A tryptophan on the last helix of a rhodanese-related sulfurtransferase from Acidobacteriaceae lies at the heart of the site, close to the phenylalanine that ends the chain. A 63-residue minibinder meets this target with its strands, helices and loops. All structures and binding effects described here come from computation, not from experiment.

Target sequence: MDNFTWLESWYQKHCNGTWEHQFGITIETVDNPGWHVAIDLNDTPYAILPNYQILNESNGDSDWIRCNCIDGRFQGYGDPSKLGRIIQIFRTWIENF

Starting binder: SIKGEEAREFLRRLREVFPKRSEEVLEKLGVDPEDESYDFEVDIILDVDNNSLDIHATAHKKQ

The predicted pose of the binder on its target:
């Protein structure tokens, strides 16, 4: 399953009549330029995950990515080419606990 | 890495929510997370290309 379809399925599973009215997924561009992906983990088993810097890699202004989990929220930032990689990192983080 | 009381709390909650992963981690650790005579350190290692995640925990006796 490709990562985009996986993210859709993950979201659909967590739509339970309650979670989706307070929490959700944000995918937006940032002024750097780049991407910001935020995924709320509240009321999921993954809410127990600690504040943690998952990875932070930079090879210049056009090749960078940073992912963390803070206060029950996964956050990914990356240059314009990194949206797919951010989603892949989230999937790997979630699927392997 | 996660250290101190945050690491202890993580290990405690891991046991509650992800028991199979917890069993792997705590068996190697050899010390109960509730043992106040120890401090803990936890490292979570992600290998995106191999679709894997490892949790490594160590215990250090308090001075």
């Amino acid at each position: 399953m490709d990562n985009f379809t996986w993210l859709e399925s993950w979201y659909q599973k967590h739509c339970n009549g309650t979670w989706e009215h307070q929490f959700g997924i944000t995918i937006e561009t940032v002024d750097n330029p780049g991407w910001h992906v935020a995924i709320d983990l509240n009321d999921t088993p993954y809410a127990i995950l600690p504040n943690y810097q998952i990875l932070n890699e930079s090879n210049g202004d056009s090749d960078w990515i940073r992912c963390n989990c803070i206060d029950g929220r996964f956050q990914g930032y990356g240059d314009p080419s990194k949206l797919g990689r951010i989603i892949q990192i989230f999937r790997t983080w979630i699927e392997n606990f | 890495s996660i250290k101190g009381e945050e690491a202890r709390e993580f290990l405690r909650r891991l046991r509650e929510v992800f028991p199979k992963r917890s069993e792997e981690v705590l068996e190697k650790l050899g010390v109960d997370p509730e043992d106040e005579s120890y401090d803990f350190e936890v490292d979570i290692i992600l290998d995106v290309d191999n679709n894997s995640l490892d949790i490594h925990a160590t215990a250090h006796k308090k001075q």

Each step changes the parent sequence, meaning the best binder so far, and is judged against it.

The first step, Leu46Arg, makes predicted binding far weaker. Leu46, on the binder's first strand, rests against target Ile54, Thr92 and Trp93. With arginine there, the binder cannot be placed reliably, so no new contacts can be read. A long, charged side chain probably fits poorly on this largely nonpolar patch.

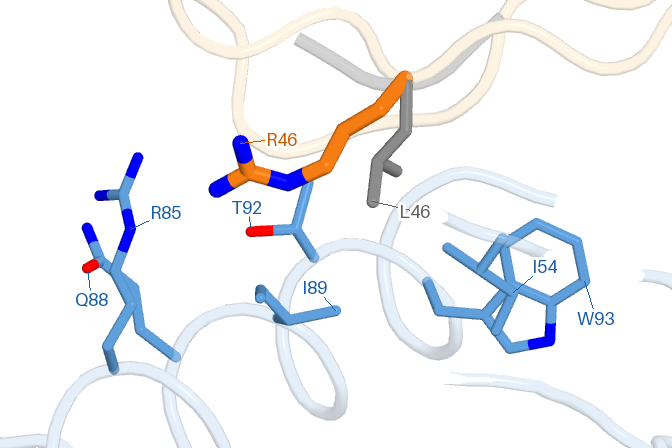
Leu46Arg laid onto the parent's pose, with the old side chain in gray, the new one in orange, and target residues including Ile54, Thr92 and Trp93 in blue. These views use one predicted model apiece and draw its polar contacts as dashes; only those that persist from model to model count as bonds in the text.

Leu46Asn+Ser52Thr brings a large predicted loss. Asn46 still touches target Trp93 but not Ile54 or Thr92, and binder Ile44 loses both its backbone hydrogen bond to target Tyr52 and its contact with Trp93. Binder position 52, on the second strand, only grazes target Thr92 and Asn96 either way. Removing leucine is the likelier cause, though the changes are not separated.

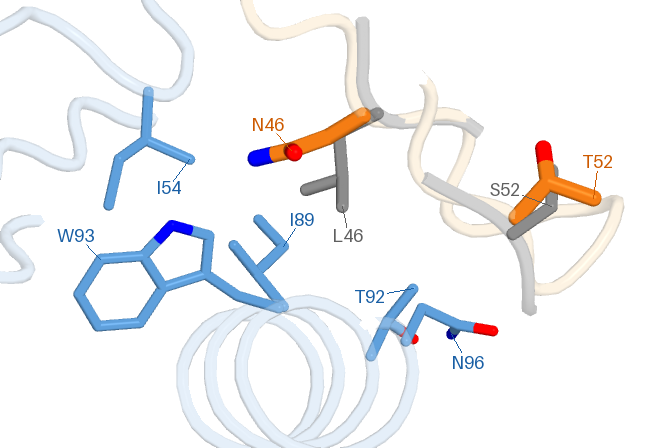
Leu46Asn+Ser52Thr with target Ile54, Ile89, Thr92, Trp93 and Asn96.

Phe10Ile, in the binder's first helix, is predicted to be deleterious. Phenylalanine reaches target Ile48 and Pro50, whereas isoleucine meets only Pro50. Isoleucine also branches next to the backbone, a shape that helices tolerate less well, and this may matter more than its smaller size.

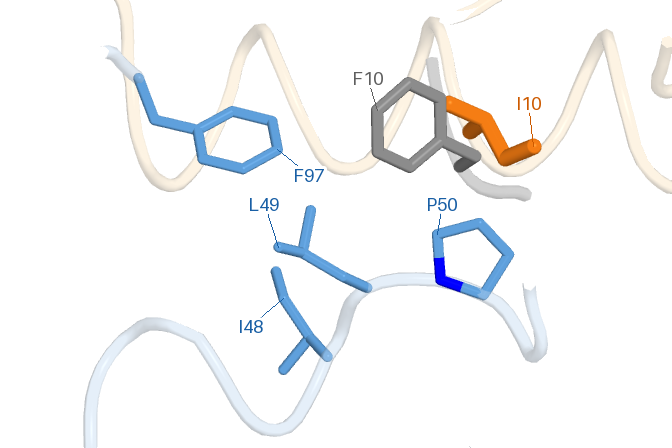
Phe10Ile beside target Ile48, Leu49, Pro50 and Phe97.

With Ile44Phe, the modelled interaction gets stronger. This first-strand residue keeps its backbone hydrogen bond to target Tyr52 and its contacts with Tyr52, Trp93 and Phe97, and now reaches Pro50 too. Binder Leu14 also comes against target Ile48 and Phe97, while binder Ile2 leaves Tyr52. The ring plausibly fills this aromatic hollow more completely. Phe44 enters the parent sequence.

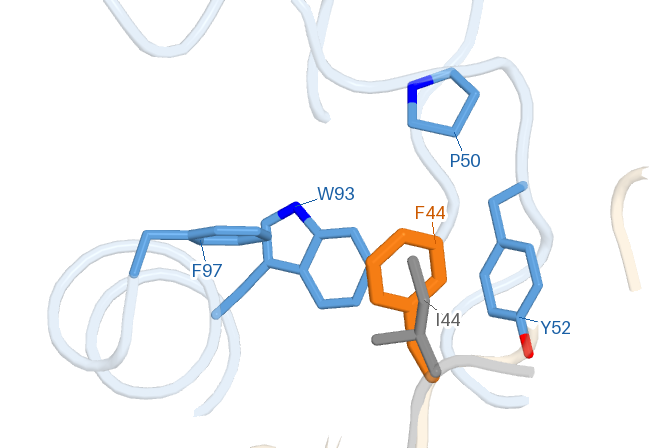
Ile44Phe among target Pro50, Tyr52, Trp93 and Phe97.

Arg21Asn, in the second helix, is computed to be unfavorable. Arginine donates a hydrogen bond to the backbone of target Asn96 and lies against Phe97. Asparagine still touches Phe97 but bonds to that residue's backbone instead, and a new bond from binder Asn51 to target Glu95 does not compensate. The C-terminal end of a helix exposes carbonyl oxygens, which may favor a long, positive side chain here.

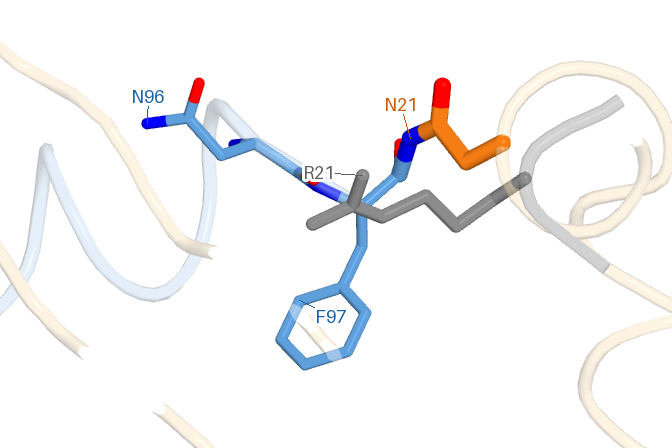
Arg21Asn next to target Asn96 and Phe97.

Ile2Thr is predicted to be neutral. Either side chain at this loop position touches target Pro50. Elsewhere, binder Glu6 gains a hydrogen bond to the backbone of target Asn51 and binder Phe10 picks up target Ile48 and Leu49, while binder Leu53 loses target Asn96. Shifting contacts need not add up to a gain, and Ile2 stays.

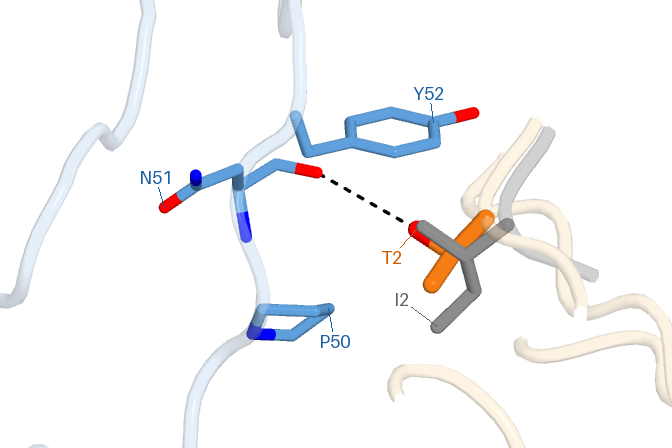
Ile2Thr near target Pro50, Asn51 and Tyr52.

Predicted binding is weaker after Val17Phe. Valine, on the first helix, sits against target Pro45 and Ile48, but phenylalanine retains only Ile48. The ring may be too bulky to settle where valine does, so a larger hydrophobic residue is no guarantee of more contact.

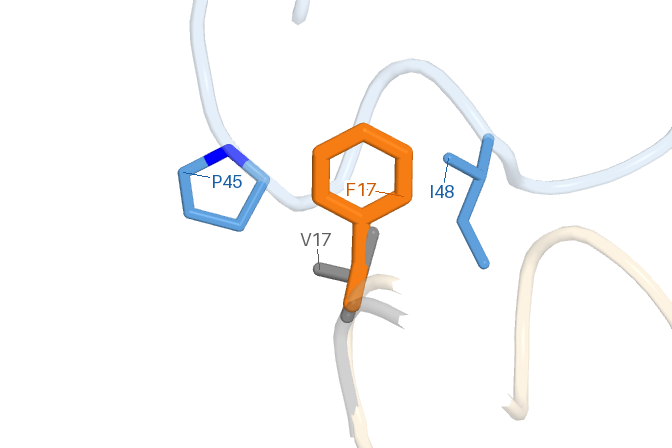
Val17Phe with target Pro45 and Ile48.

Ile2Val+Asn51Gln leaves predicted binding about the same. Val2 touches target Tyr52 as well as Pro50. On the second strand, Gln51 preserves the backbone hydrogen bond to target Asn96 but lacks the side-chain bond that asparagine makes. Small effects may cancel, and neither change is kept.

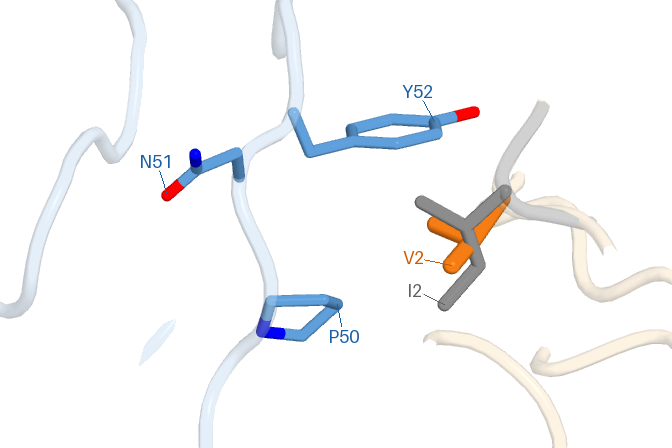
Ile2Val alongside target Pro50, Asn51 and Tyr52.

Phe44Val+Asn51Gln gives a predicted loss. Val44 holds on to target Tyr52 and Trp93 but falls short of Pro50 and Phe97, and Gln51 again lacks the side-chain bond to target Asn96. Binder Leu14 and Phe18 also lose target Ile48. Since Gln51 is tolerated in the previous pair, suspicion falls mainly on the missing ring.

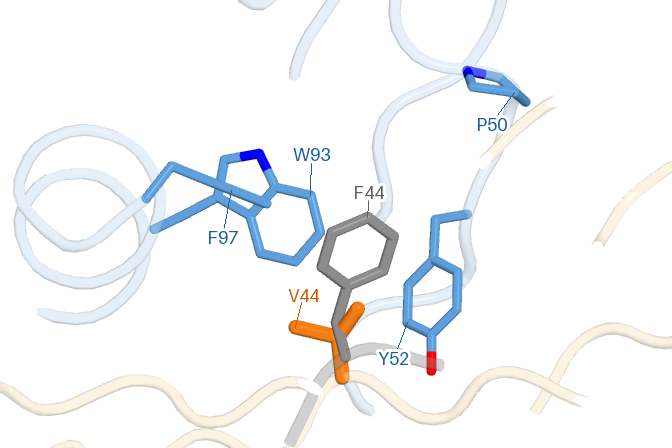
Phe44Val among target Pro50, Tyr52, Trp93 and Phe97.

Glu6Asp is computed to be neutral. Glutamate on the first helix only brushes target Pro50 and Asn51, and the shorter aspartate makes no lasting contact. There seems to be little to lose here, and the parent sequence stands.

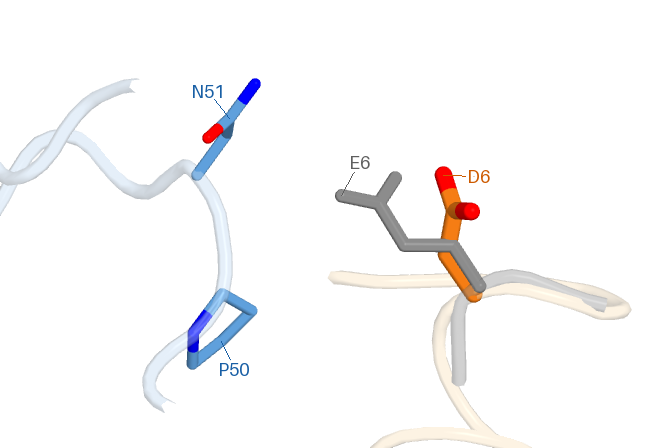
Glu6Asp near target Pro50 and Asn51.

Phe10Leu+Arg21Lys is predicted to be beneficial. Leu10 keeps target Pro50 but gives up Phe97, which Phe10 touches in the current parent. Lys21 reproduces arginine's bond to the target Asn96 backbone and its contact with Phe97. Binder Ile2 regains target Tyr52, while binder Leu14 loses target Ile48. These contacts do not explain the gain, and neither change can be credited alone, although leucine generally suits a helix better than the isoleucine tried earlier. Both are carried forward.

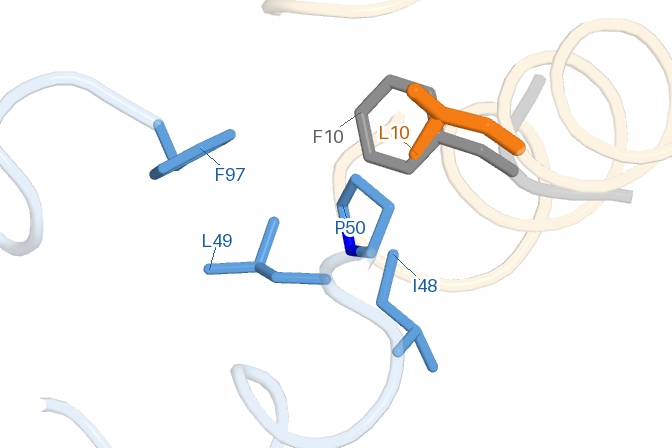
Phe10Leu beside target Ile48, Leu49, Pro50 and Phe97.

With Val48Leu+Asn51Asp, the modelled interaction gets weaker. Val48, in the loop between the strands, contacts target Arg85, Gln88 and Ile89, and leucine drops Arg85. Both new residues form hydrogen bonds to Gln88, but Asp51 retains only the backbone bond to target Asn96. Binder Asp49 also loses its salt bridge with Arg85, and binder Leu46 trades target Trp93 for Ile89. The new bonds apparently cannot repay these losses.

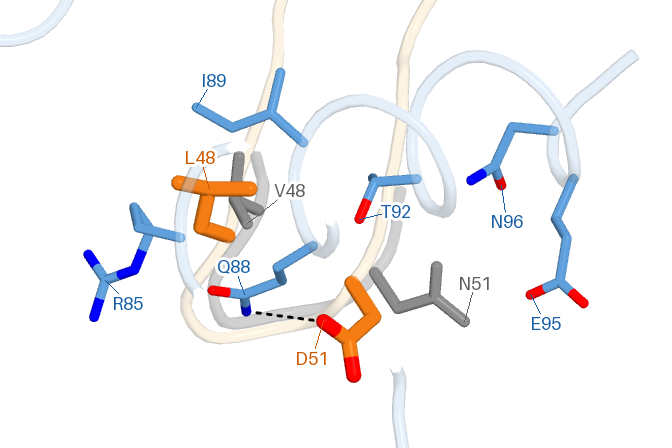
Val48Leu+Asn51Asp with target residues including Arg85, Gln88, Ile89 and Asn96.

Val31Ile makes no appreciable difference to predicted binding. Neither residue at this loop position stays in touch with the target, so the added carbon probably has nothing there to act on. Valine remains.

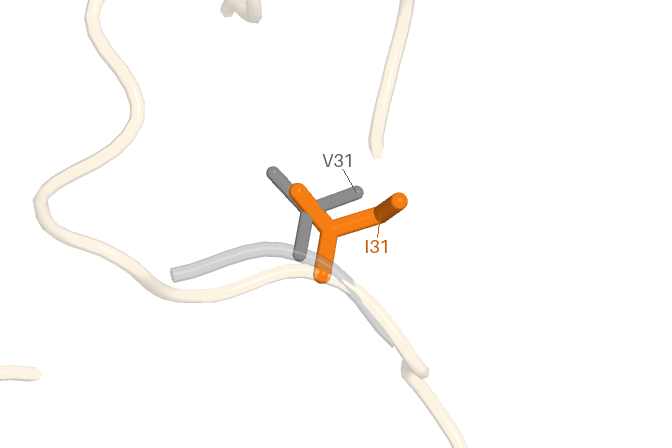
Val31Ile, with no target residue close enough to draw.

Glu41Asp is predicted to be neutral and is not adopted. Although it shares a strand with binder Phe44 and Leu46, this position has no persistent target contact with either acidic side chain.

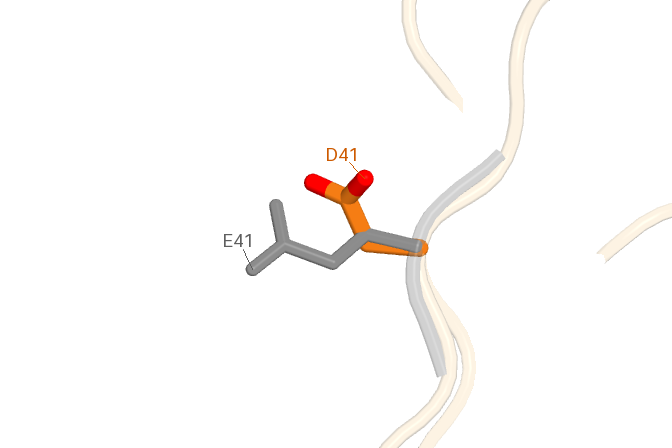
Glu41Asp, with no target residue in drawing range.

Lys21Ser+Phe44Tyr is computed to be unfavorable. Like asparagine before it, Ser21 bonds to the backbone of target Phe97 in place of Asn96. Tyr44 keeps target Tyr52, Trp93 and Phe97 but loses Pro50. The short, uncharged serine, the added hydroxyl in a nonpolar hollow, or both could be responsible.

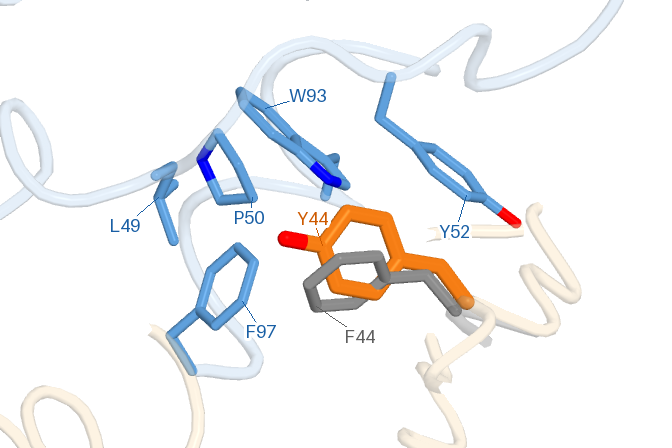
Phe44Tyr among target Leu49, Pro50, Tyr52, Trp93 and Phe97.

After His56Lys, the modelled interaction is essentially unchanged. Neither histidine nor lysine engages the target consistently from this second-strand position, and the parent sequence keeps histidine.

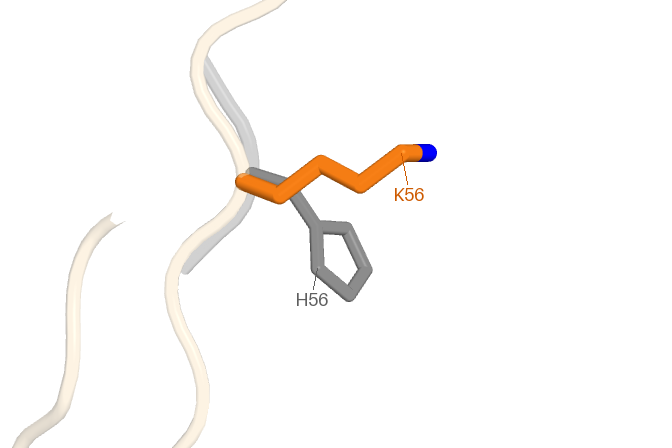
His56Lys, with no target residue near enough to show.

Ser22Thr yields a predicted gain. Neither side chain makes lasting contact with the target from the second helix, but binder Leu14 recovers its contact with target Ile48. Threonine may adjust how the binder's helices sit, though the contacts do not establish a mechanism. Thr22 joins the parent sequence.

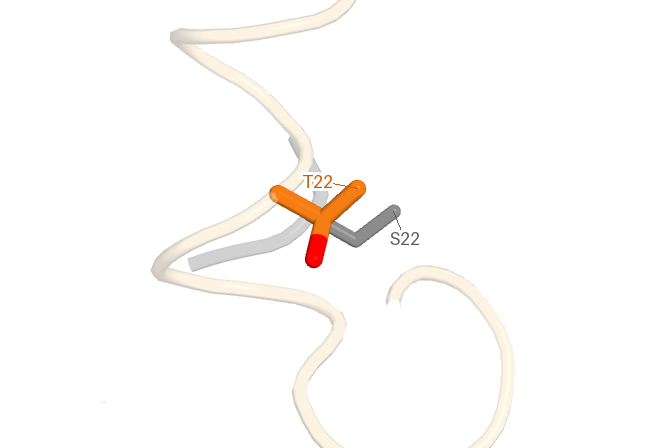
Ser22Thr, with no target residue close enough to appear.

Thr22Ser+Phe44Ile makes predicted binding weaker. Ser22, like threonine, has no regular partner on the target. Ile44 keeps its backbone bond and its contacts with target Tyr52 and Trp93, but loses Pro50 and Phe97, and binder Leu14 again leaves target Ile48. Each change undoes an earlier predicted gain, so both may contribute, and neither is kept.

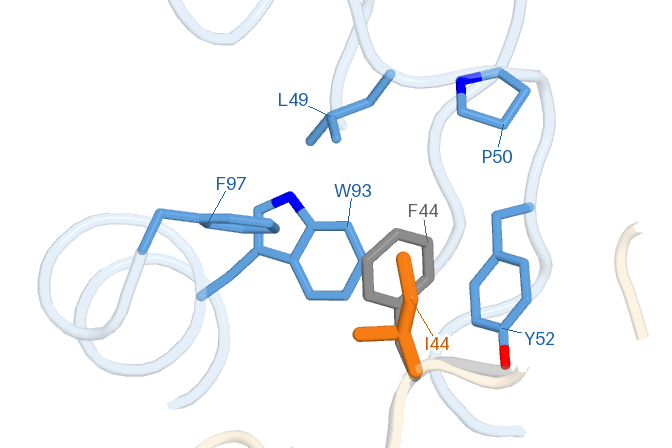
Phe44Ile among target Leu49, Pro50, Tyr52, Trp93 and Phe97.

The best design overall carries Phe10Leu+Arg21Lys+Ser22Thr+Ile44Phe. Its predicted binding is far stronger than that of the starting binder, and its interface is modelled with confidence.

Final binder: SIKGEEARELLRRLREVFPKKTEEVLEKLGVDPEDESYDFEVDFILDVDNNSLDIHATAHKKQ

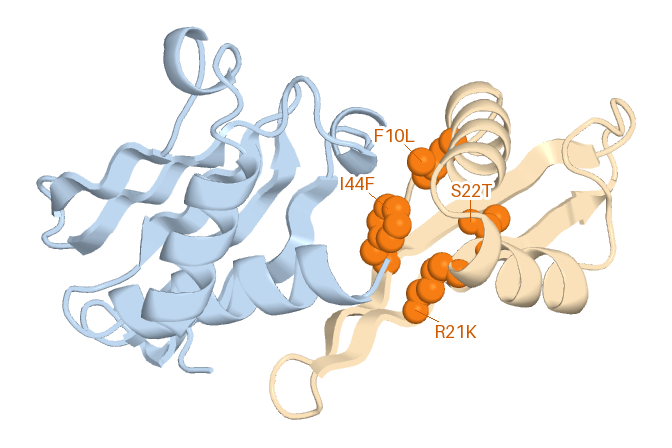
The whole final complex, with the target in pale blue, the binder in pale orange, and side chains that differ from the start as orange spheres.

Against this target, the predictions favor a binder strand that bonds through its backbone to target Tyr52 and lays nonpolar side chains around target Trp93. Binder position 44 does best with phenylalanine, which spans target Pro50, Tyr52, Trp93 and Phe97. Isoleucine fares worse, as do the paired changes containing valine or tyrosine. Binder position 46 favors leucine, and the largest predicted losses come in variants with a charged or polar residue there.

Beside this core, binder Leu10, Leu14, Val17 and Phe18 cover the target surface formed by Pro45, Ile48, Pro50 and Phe97. Here the predictions argue against isoleucine at position 10 and a bulky phenylalanine at 17.

At the rim, they favor lysine or arginine at binder position 21, reaching the backbone of target Asn96, over a short polar residue. They also favor keeping binder Val48, Asp49 and Asn51 together, which preserves the salt bridge to target Arg85 and the hydrogen bonds to Asn96. Binder positions 2, 6, 31, 41 and 56 appear tolerant of the changes tried, while threonine is preferred at 22, probably for an indirect reason.